A binder for this site on the bacterial UPF0225 protein G0Q06_03240 faces a mixed chemical problem. The surface is mostly β-strand, with nonpolar side chains scattered among lysines, arginines and acids. Covering the nonpolar patches also takes water away from nearby charges, which then need suitable partners.

The target sequence is: MTDGIKLCACASGLAYADCCRSYHLGVSKAPTALALMRSRYCAYVIGEIDYLVQTTLPAARKADLRDSYKSTYDSINWIGLEVVTTWLGGENDKIGKVEFRAFYIQDGQRSTHHEVSRFRRSKGLWFYVDGQVEDSRQ

The starting binder is an antibody Fv: VH: QVQLVQSGAEVKKPGASVKVSCKASGYTSTLHYVHWVRQAPGQGLEWMGWIFLKLGTTNYAQKVQGRVTMTADTSTSTAYMDLRSLRSDDTAVYYCARESEPLPYYVWGQGTTVTVSS VL: DIVMTQTPLSLSVTPGQPASISCKSSQSLSDDDDNIFLYWYLQKPGQPPQLLIYEASNRASGVPDRFSGSGSGTDFTLKISRVEAEDVGIYYCMQDLQFPLTFGQGTKVEIK

In silico complex, binder last:
Amino acid sequence: MTDGIKLCACASGLAYADCCRSYHLGVSKAPTALALMRSRYCAYVIGEIDYLVQTTLPAARKADLRDSYKSTYDSINWIGLEVVTTWLGGENDKIGKVEFRAFYIQDGQRSTHHEVSRFRRSKGLWFYVDGQVEDSRQ
Amino acid sequence: QVQLVQSGAEVKKPGASVKVSCKASGYTSTLHYVHWVRQAPGQGLEWMGWIFLKLGTTNYAQKVQGRVTMTADTSTSTAYMDLRSLRSDDTAVYYCARESEPLPYYVWGQGTTVTVSS
Amino acid sequence: DIVMTQTPLSLSVTPGQPASISCKSSQSLSDDDDNIFLYWYLQKPGQPPQLLIYEASNRASGVPDRFSGSGSGTDFTLKISRVEAEDVGIYYCMQDLQFPLTFGQGTKVEIK
């Protein structure tokens, strides 16, 4: 087992260095809404708060957005991701939606974050807009 | 192209309830909101709430919170809006609206007139 | 909630003359020219609202080219280059950047 190779939390099957790290560093850009959603999940897992802010559509950013992301990172231990389905969001689309389940532990309690997220592409770049969320205990 | 067909006009007395239906044709996905918007005679458009079809989650306008329930039956592609404890100022045309494909705009139903009078 | 303000609220136009309607939002509905969360609807007498313009400037299918939309940020304009009798009704701007969906108060366009 090689401790120097960490699989990306987004469940792509790739090492973090070969997957979401290039997006988090700004070296490359997520080409689809799904790729963006996976990279944002990974950012939640590892605390890349600037990435979460920068990939939220500027017009959709609330004043407390950064603090909200930081609070989530401080209080939630993300333990898995399941992509359920997508609607549009391909490389040539302008709009897209991604349905996913993210599993987490908070205050010792296992829970499921079930979200359908809305995405928009602007000048070739995908951005998160908002999502419909239903959380449930396991 | 999705089309929305709403149930027919209703006449109700104060204190009654009304349930308006909105059936979609050409409907291919549940990853969409259905919004309910009403228009009192001579007035502008007033948003009442939405239901998100896939999750069944809802959000209601403050003015109608506690009196409205929005539901959907995805097997029949039909959304419903149930408004209870009707008052005369609930007299309006009620519209449903939902997102279209592949462009980011809304399609509207034909409207349902609800008249509340004693 | 995002407040949408239309001016004028009423407009009386001689047939064949231009008309212009302003819509202002309480916060920006765009950050660039690719995504603008602003729509124009026409509600003809006795009818539901019908889409005219999406994303501030794109005409919906079947909408005549005498209708044009422009603007970005917080300031938007709908223009009718030559008003015809069939253009009578109430015009609404709408935003869908945030829910609730919010509408301008409406601009009633009439023929003199």
């Amino acid at each position: 087992m090689t401790d120097g190779i960490k699989l990306c939390a987004c469940a792509s099957g790739l090492a973090y260095a070969d997957c979401c790290r290039s997006y988090h560093l700004g070296v490359s850009k997520a080409p689809t809404a799904l790729a963006l959603m996976r990279s944002r999940y990974c950012a939640y897992v590892i605390g890349e708060i600037d990435y979460l802010v920068q990939t939220t559509l500027p017009a959709a950013r609330k004043a407390d957005l950064r603090d909200s992301y930081k609070s989530t990172y401080d209080s939630i231990n993300w333990i898995g991701l399941e992509v359920v389905t997508t609607w549009l969001g391909g490389e040539n689309d302008k709009i897209g939606k991604v349905e996913f389940r993210a599993f987490y532990i908070q205050d010792g309690q296992r829970s499921t974050h079930h979200e359908v997220s809305r995405f928009r592409r602007s000048k070739g770049l995908w951005f998160y807009v908002d999502g419909q969320v239903e959380d449930s205990r396991q | 192209q999705v089309q929305l067909v709403q149930s027919g006009a209703e006449v109700k007395k104060p204190g009654a309830s009304v349930k308006v239906s909105c059936k979609a044709s050409g409907y291919t996905s549940t990853l969409h909101y259905v919004h309910w918007v009403r228009q009192a005679p001579g007035q502008g458009l007033e948003w009442m709430g939405w239901i998100f079809l896939k999750l069944g989650t809802t959000n209601y306008a403050q003015k109608v919170q506690g009196r409205v329930t929005m539901t959907a039956d995805t097997s029949t592609s039909t959304a419903y809006m149930d408004l209870r404890s009707l008052r005369s100022d609930d007299t309006a045309v009620y519209y449903c609206a939902r997102e279209s494909e592949p462009l980011p705009y809304y399609v509207w139903g034909q409207g349902t007139t609800v008249t509340v009078s004693s | 909630d995002i407040v949408m303000t239309q001016t004028p609220l009423s407009l009386s136009v001689t047939p064949g003359q231009p008309a212009s309607i302003s819509c202002k939002s309480s916060q920006s509905l765009s950050d660039d020219d690719d995504n603008i969360f602003l729509y124009w609807y026409l509600q003809k007498p006795g009818q539901p609202p019908q889409l005219l313009i999406y994303e501030a400037s794109n005409r919906a299918s079947g909408v005549p080219d005498r209708f044009s939309g422009s603007g970005s940020g917080t300031d938007f304009t709908l223009k009718i280059s030559r008003v015809e009798a069939e253009d009578v009704g109430i015009y609404y701007c709408m935003q869908d950047l945030q829910f609730p969906l919010t509408f301008g108060q409406g601009t009633k366009v009439e023929i003199k």

Binder residues carry the prefix H: for the heavy chain or L: for the light chain, and residues without a prefix belong to the target. Numbering runs sequentially along each chain rather than following an antibody scheme. All structures and effects on binding are computational judgments from a model's assessment of the interface, not measurements. Each variant is compared with the working design, the best one up to that point.

## Variant 1: H:P104L

H:P104L, in CDR-H3, leaves predicted binding essentially unchanged. The proline only grazes I95 and R120, whereas leucine packs against both and reaches K94. A larger nonpolar side chain is a reasonable match for isoleucine and the hydrocarbon stems of basic residues, but the added contact brings no evident benefit. The working design keeps proline.

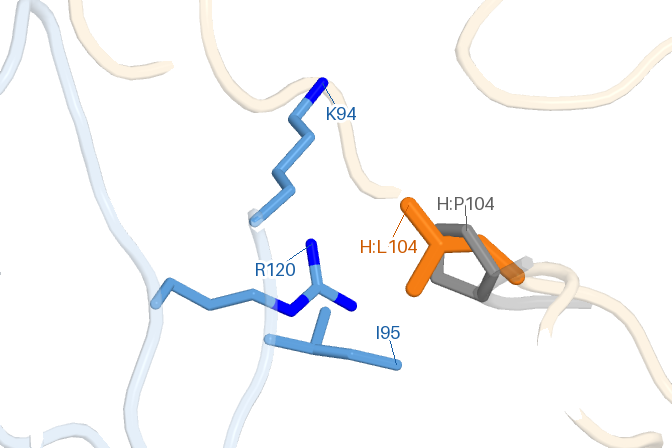
H:P104L is shown beside K94, I95 and R120, with the old side chain in gray, the new one in orange and target residues in blue. Only one of the repeated predictions is pictured each time, with dashes for its possible hydrogen bonds; the description keeps to bonds found in a majority of the models.

## Variant 2: L:D31E

Lengthening a CDR-L1 acid with L:D31E is computed to be neutral. Both side chains hydrogen-bond to the backbone of A59. Packing shifts from P58 and A59 to L57 and P58, while L:N35 stops resting against R120. With charge and hydrogen bond preserved, the two arrangements seem equivalent, and aspartate stays.

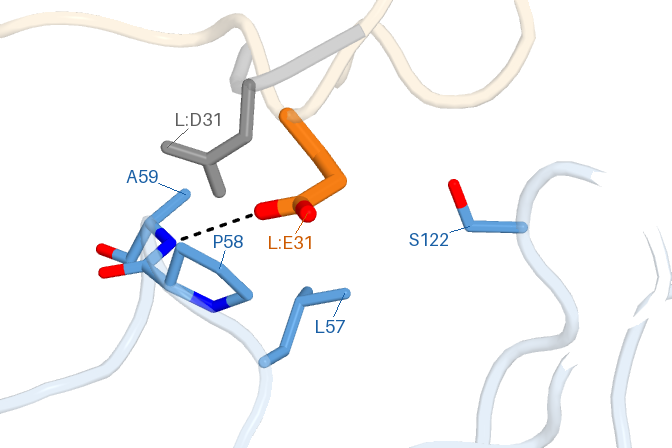
L:D31E is shown with L57, P58, A59 and S122.

## Variant 3: L:E55D

The CDR-L2 mutation L:E55D makes no appreciable difference in silico. Glutamate forms salt bridges with K94 and R120, but the shorter aspartate retains only the one to K94. Elsewhere, L:F99 comes into contact with R118. Either the bridge to R120 contributes little or the new packing offsets its loss. The mutation is not kept.

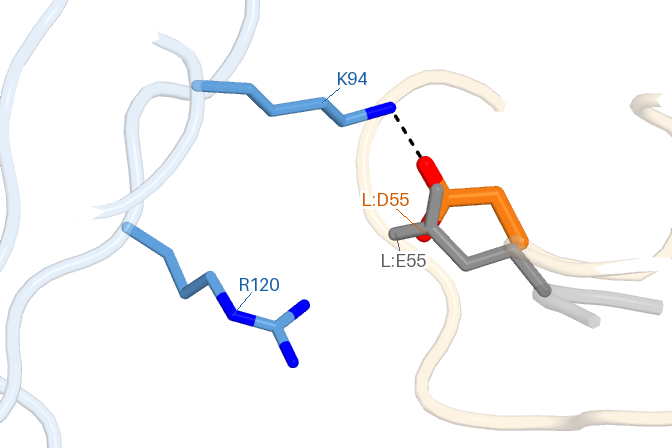
L:E55D appears alongside K94 and R120.

## Variant 4: L:D34W

With L:D34W in CDR-L1, predicted binding is sharply reduced. The aspartate lies against S122 and K123, hydrogen-bonds to the K123 backbone, and uses its own backbone to bond with K94. The tryptophan variant cannot be placed reliably on the target, so its contacts are unknown. A small acid plausibly suits these lysine-bearing loops much better than a bulky, uncharged ring, and aspartate is retained.

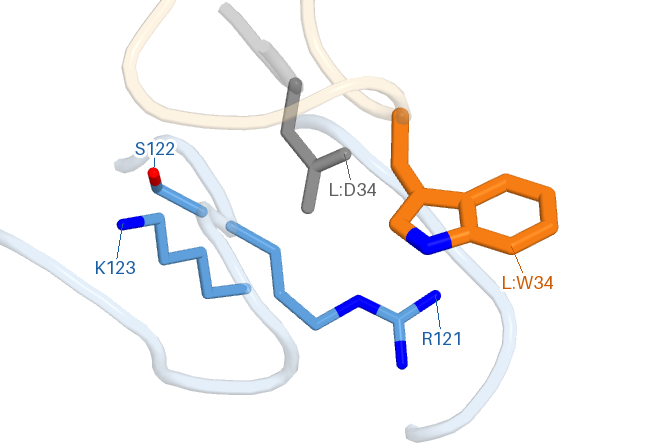
L:D34W is drawn with R121, S122 and K123.

## Variant 5: H:L55F

H:L55F, in CDR-H2, outperforms the working design in silico. Leucine packs against H114 and Q132. Phenylalanine keeps those partners and adds E115, V116, V133 and E134, spanning two stretches of strand. The gain probably comes from a broad, flat ring covering this surface more fully than a branched side chain can. H:L55F joins the working design.

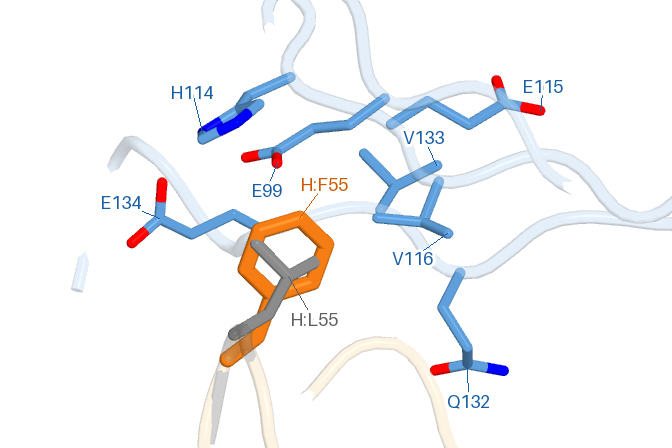
H:L55F is shown among H114, E115, V116, Q132, V133 and E134.

## Variant 6: H:P102K

Placing a positive charge in CDR-H3 through H:P102K has no clear effect on predicted binding. Lysine, like proline, only skims L88 and I95, and these nonpolar residues offer its charge no partner. The neighboring H:E101 loses its packing against W87 at no apparent net cost. Proline remains.

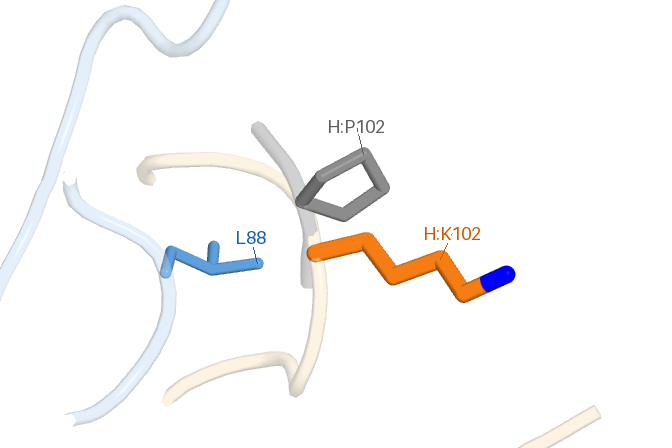
H:P102K is pictured near L88.

## Variant 7: L:S30G

The modelled interface improves with L:S30G in CDR-L1. Serine and glycine both make only marginal contact with A59. Elsewhere, H:L31 gains packing against K97 and L:N35 against L57, while L:D31 loses its packing against P58 and L:N35 its hydrogen bond to R120.

These exchanges do not clearly explain the gain, though glycine's backbone freedom may let the loop settle more comfortably. L:S30G is carried forward alongside H:L55F.

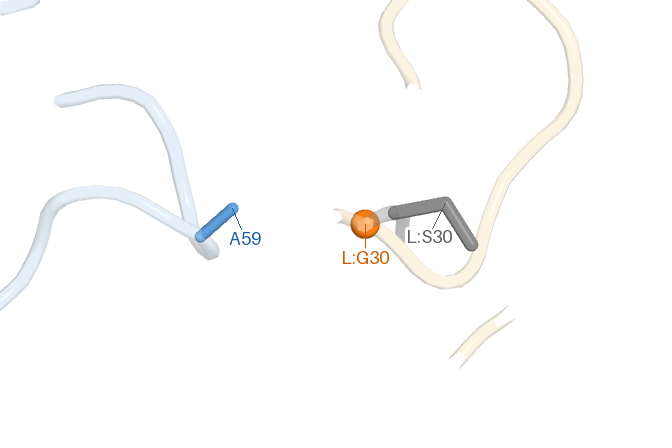
L:S30G is shown next to A59.

## Variant 8: H:P102K

Tried on the working design that now contains L:S30G, H:P102K again leaves predicted binding about level. Lysine brushes W87 as well as L88 and I95, without engaging any firmly. L:D32 picks up a hydrogen bond to S122, while the packing of H:E101 against W87 and of L:N35 against L57 disappears. The position looks peripheral in both backgrounds, and proline stays.

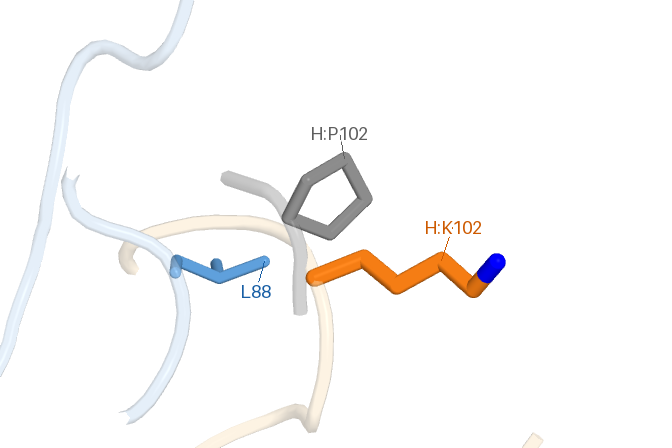
H:P102K is drawn with L88.

## Variant 9: H:L31D

H:L31D, in CDR-H1, is computed to be strongly unfavorable. Leucine packs against K97 and V116, and its backbone hydrogen-bonds to K97. Aspartate preserves that bond and the V116 contact, but gives up the K97 packing and brings a negative charge close to the target's E99. H:F55 also loses contact with E115, although L:N35 regains its hydrogen bond to R120.

An acid might look attractive so near a lysine, yet repulsion from E99 and the loss of nonpolar surface probably dominate. Leucine is kept.

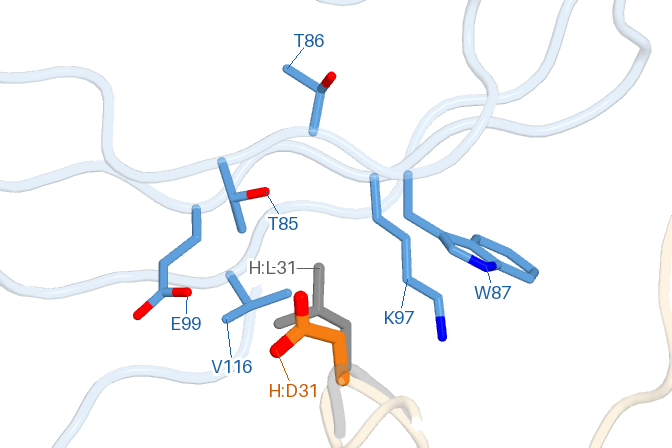
H:L31D is shown with the target's T85, W87, K97, E99 and V116.

## Variant 10: L:F99R

Predicted binding is improved by L:F99R in CDR-L3. Phenylalanine has no consistent contact with the target, whereas arginine forms a salt bridge with D130, despite lying near the similarly charged R118. The backbones of L:D96 and L:L97 also recover hydrogen bonds to R118 that the starting design had. Against this, L:N35 loses its packing with L57 and L:E55 its bridge to R120.

The new ion pair and the backbone bonds appear to outweigh both the repulsion and these losses. L:F99R enters the working design.

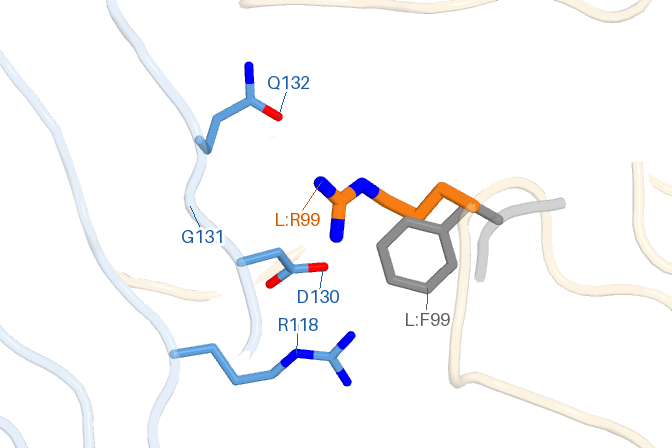
L:F99R appears with R118, D130, G131 and Q132.

## Variant 11: L:R99Y

Returning an aromatic ring to that position with L:R99Y is expected to hurt binding. Tyrosine makes only glancing contact with R118, and the D130 salt bridge is gone, as are the backbone bonds from L:D96 and L:L97 to R118. New contacts elsewhere, including a hydrogen bond from H:T57 to Q132, do not make up the difference. Since both phenylalanine and tyrosine trail arginine, its charge and reach probably matter more than bulk. Arginine stays.

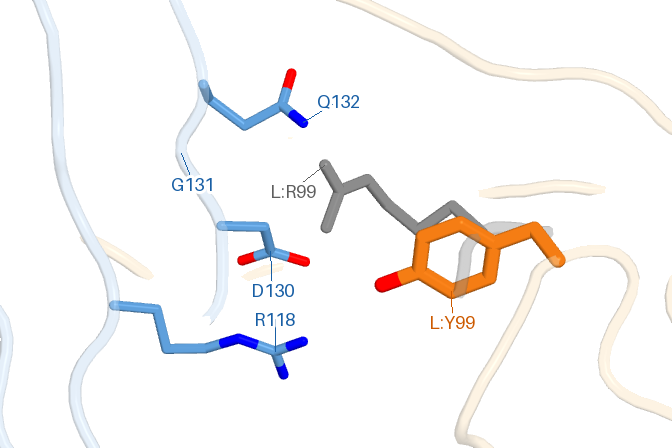
L:R99Y is pictured beside R118, D130, G131 and Q132.

## Variant 12: L:D32N

L:D32N removes a charge from CDR-L1, and predicted binding is unchanged. Aspartate hydrogen-bonds to S122, while asparagine loses that bond and merely brushes K123. However, L:D34 now bonds to S122, which suggests that the loop can compensate through a nearby residue. The working design retains aspartate.

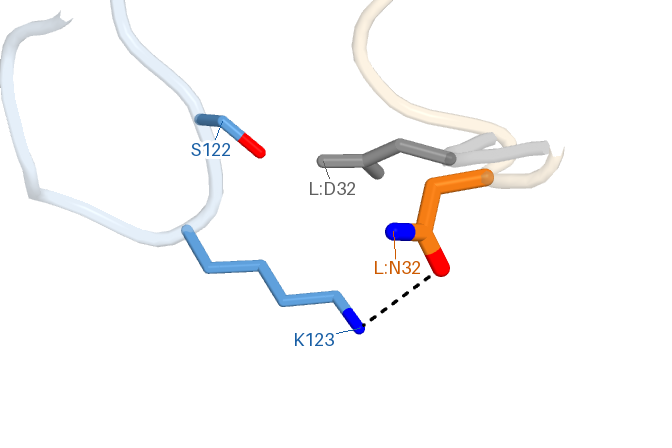
L:D32N is shown near S122 and K123.

## Variant 13: L:F37Y

The modelled interface deteriorates severely with L:F37Y, which adds just a hydroxyl group in CDR-L1. Both rings pack against L57 and R120. Elsewhere, H:P104 loses its packing against I95 and L:D96 its backbone bond to R118, while H:T57 gains a hydrogen bond to Q132.

These shifts do not readily account for so large an effect. One possibility is that the hydroxyl is shielded from water without finding a hydrogen-bond partner. The mutation is dropped.

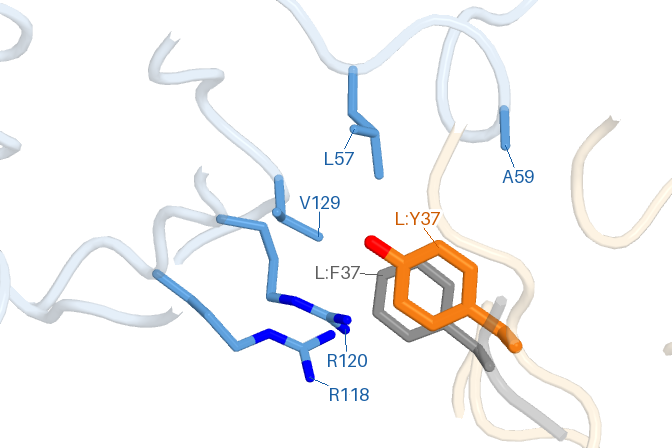
L:F37Y is drawn among L57, A59, R118, R120 and V129.

## Variant 14: L:F37W

L:F37W underperforms in silico too, though less severely than the tyrosine variant. Tryptophan keeps phenylalanine's contacts with L57 and R120 and extends to R118 and V129. Hydrogen bonds appear elsewhere, but L:R99 loses its bridge to D130 and L:N35 its packing against R120.

The larger ring may win contact at its neighbors' expense. Size alone cannot explain this position, however, because the smaller tyrosine fares worse. Phenylalanine remains.

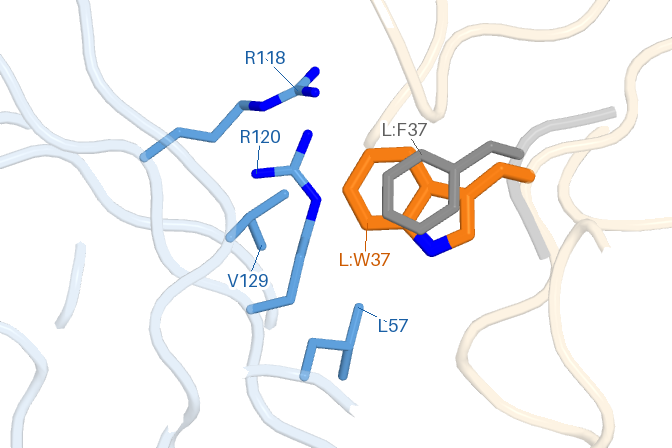
L:F37W is shown with L57, R118, R120 and V129.

## Variant 15: H:E101W

Exchanging an acid for a large aromatic in CDR-H3, H:E101W is computed to be neither favorable nor unfavorable. Glutamate already rests against W87, and tryptophan does the same without gaining other partners. Pairing two aromatic side chains seems to offer no advantage here, so glutamate stays.

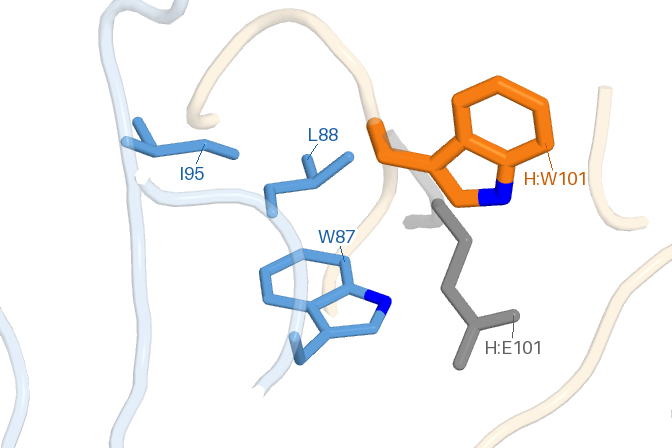
H:E101W appears beside W87, L88 and I95.

## Variant 16: H:E101I

H:E101I performs on a par with the working design in silico. Isoleucine takes over glutamate's packing against W87. Meanwhile, H:P104 gains contact with R120 and L:E55 regains its bridge to that arginine, but H:L31 loses its packing against K97. Acidic, aromatic and branched side chains all serve, suggesting that this contact with W87 demands no particular chemistry. The mutation is not adopted.

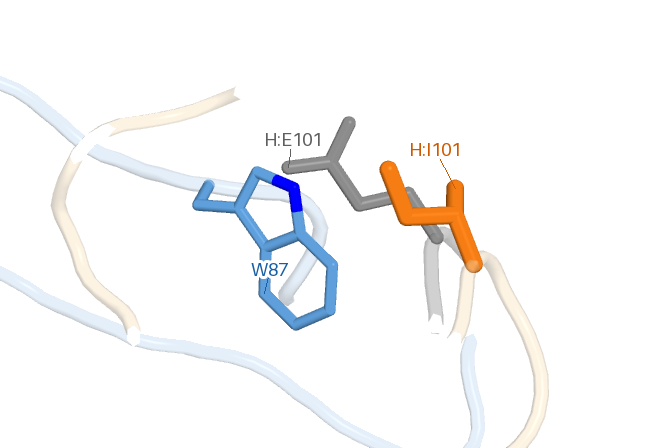
H:E101I is pictured with W87.

## Variant 17: H:H32F

Predicted binding holds steady with H:H32F in CDR-H1. Histidine lies against W87 and hydrogen-bonds to K97. Phenylalanine cannot make that bond, but it packs against both residues. The extra packing may balance the lost polar interaction, and the working design keeps histidine.

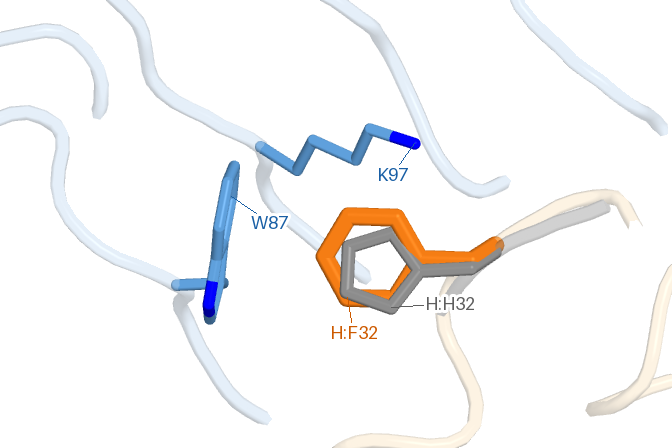
H:H32F is shown alongside W87 and K97.

## The final design

The best design combines H:L55F, L:S30G and L:F99R. Its predicted binding is greatly improved over the start, and its interface is modelled with confidence.

Its sequence is: VH: QVQLVQSGAEVKKPGASVKVSCKASGYTSTLHYVHWVRQAPGQGLEWMGWIFLKFGTTNYAQKVQGRVTMTADTSTSTAYMDLRSLRSDDTAVYYCARESEPLPYYVWGQGTTVTVSS VL: DIVMTQTPLSLSVTPGQPASISCKSSQSLGDDDDNIFLYWYLQKPGQPPQLLIYEASNRASGVPDRFSGSGSGTDFTLKISRVEAEDVGIYYCMQDLQRPLTFGQGTKVEIK

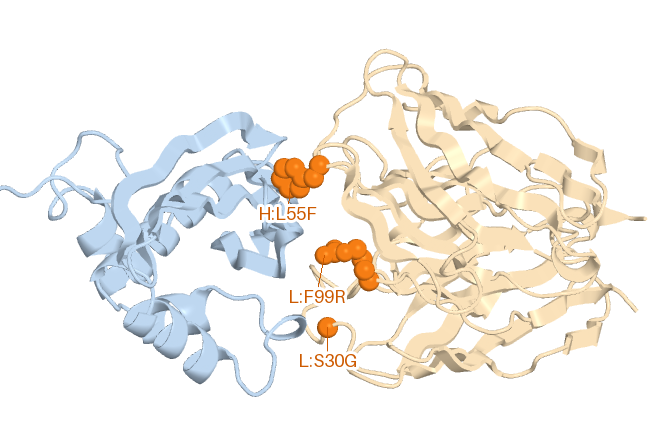
The whole final complex is shown with the target in pale blue, the binder in pale orange and the side chains that differ from the start as orange spheres.

## What this target wants from a binder

On the heavy chain, the predictions favor nonpolar cover for the strands around V116, with phenylalanine at H:55 and leucine at H:31. H:Y33, H:W50 and H:F52 gather around Q132, while H:K54 pairs with the target's E99 and H:E99 with K97. These supporting positions are not varied, so their importance is inferred from contacts alone.

On the light chain, the predictions favor arginine at L:99 to reach D130, phenylalanine at L:37 against L57 and R120, and the small aspartate at L:34 beside S122 and K123. Glycine is preferred at L:30, perhaps for its flexibility. Either acid serves at L:31 and L:55, and L:32, H:32, H:101, H:102 and H:104 tolerate the substitutions tried.

The changes expected to hurt are an acid at H:31 near the target's E99, tryptophan at L:34, tyrosine or tryptophan at L:37, and phenylalanine or tyrosine in place of arginine at L:99. Extra contact alone is a poor guide: the predictions favor side chains that suit their local surroundings while preserving the interface's main polar pairings.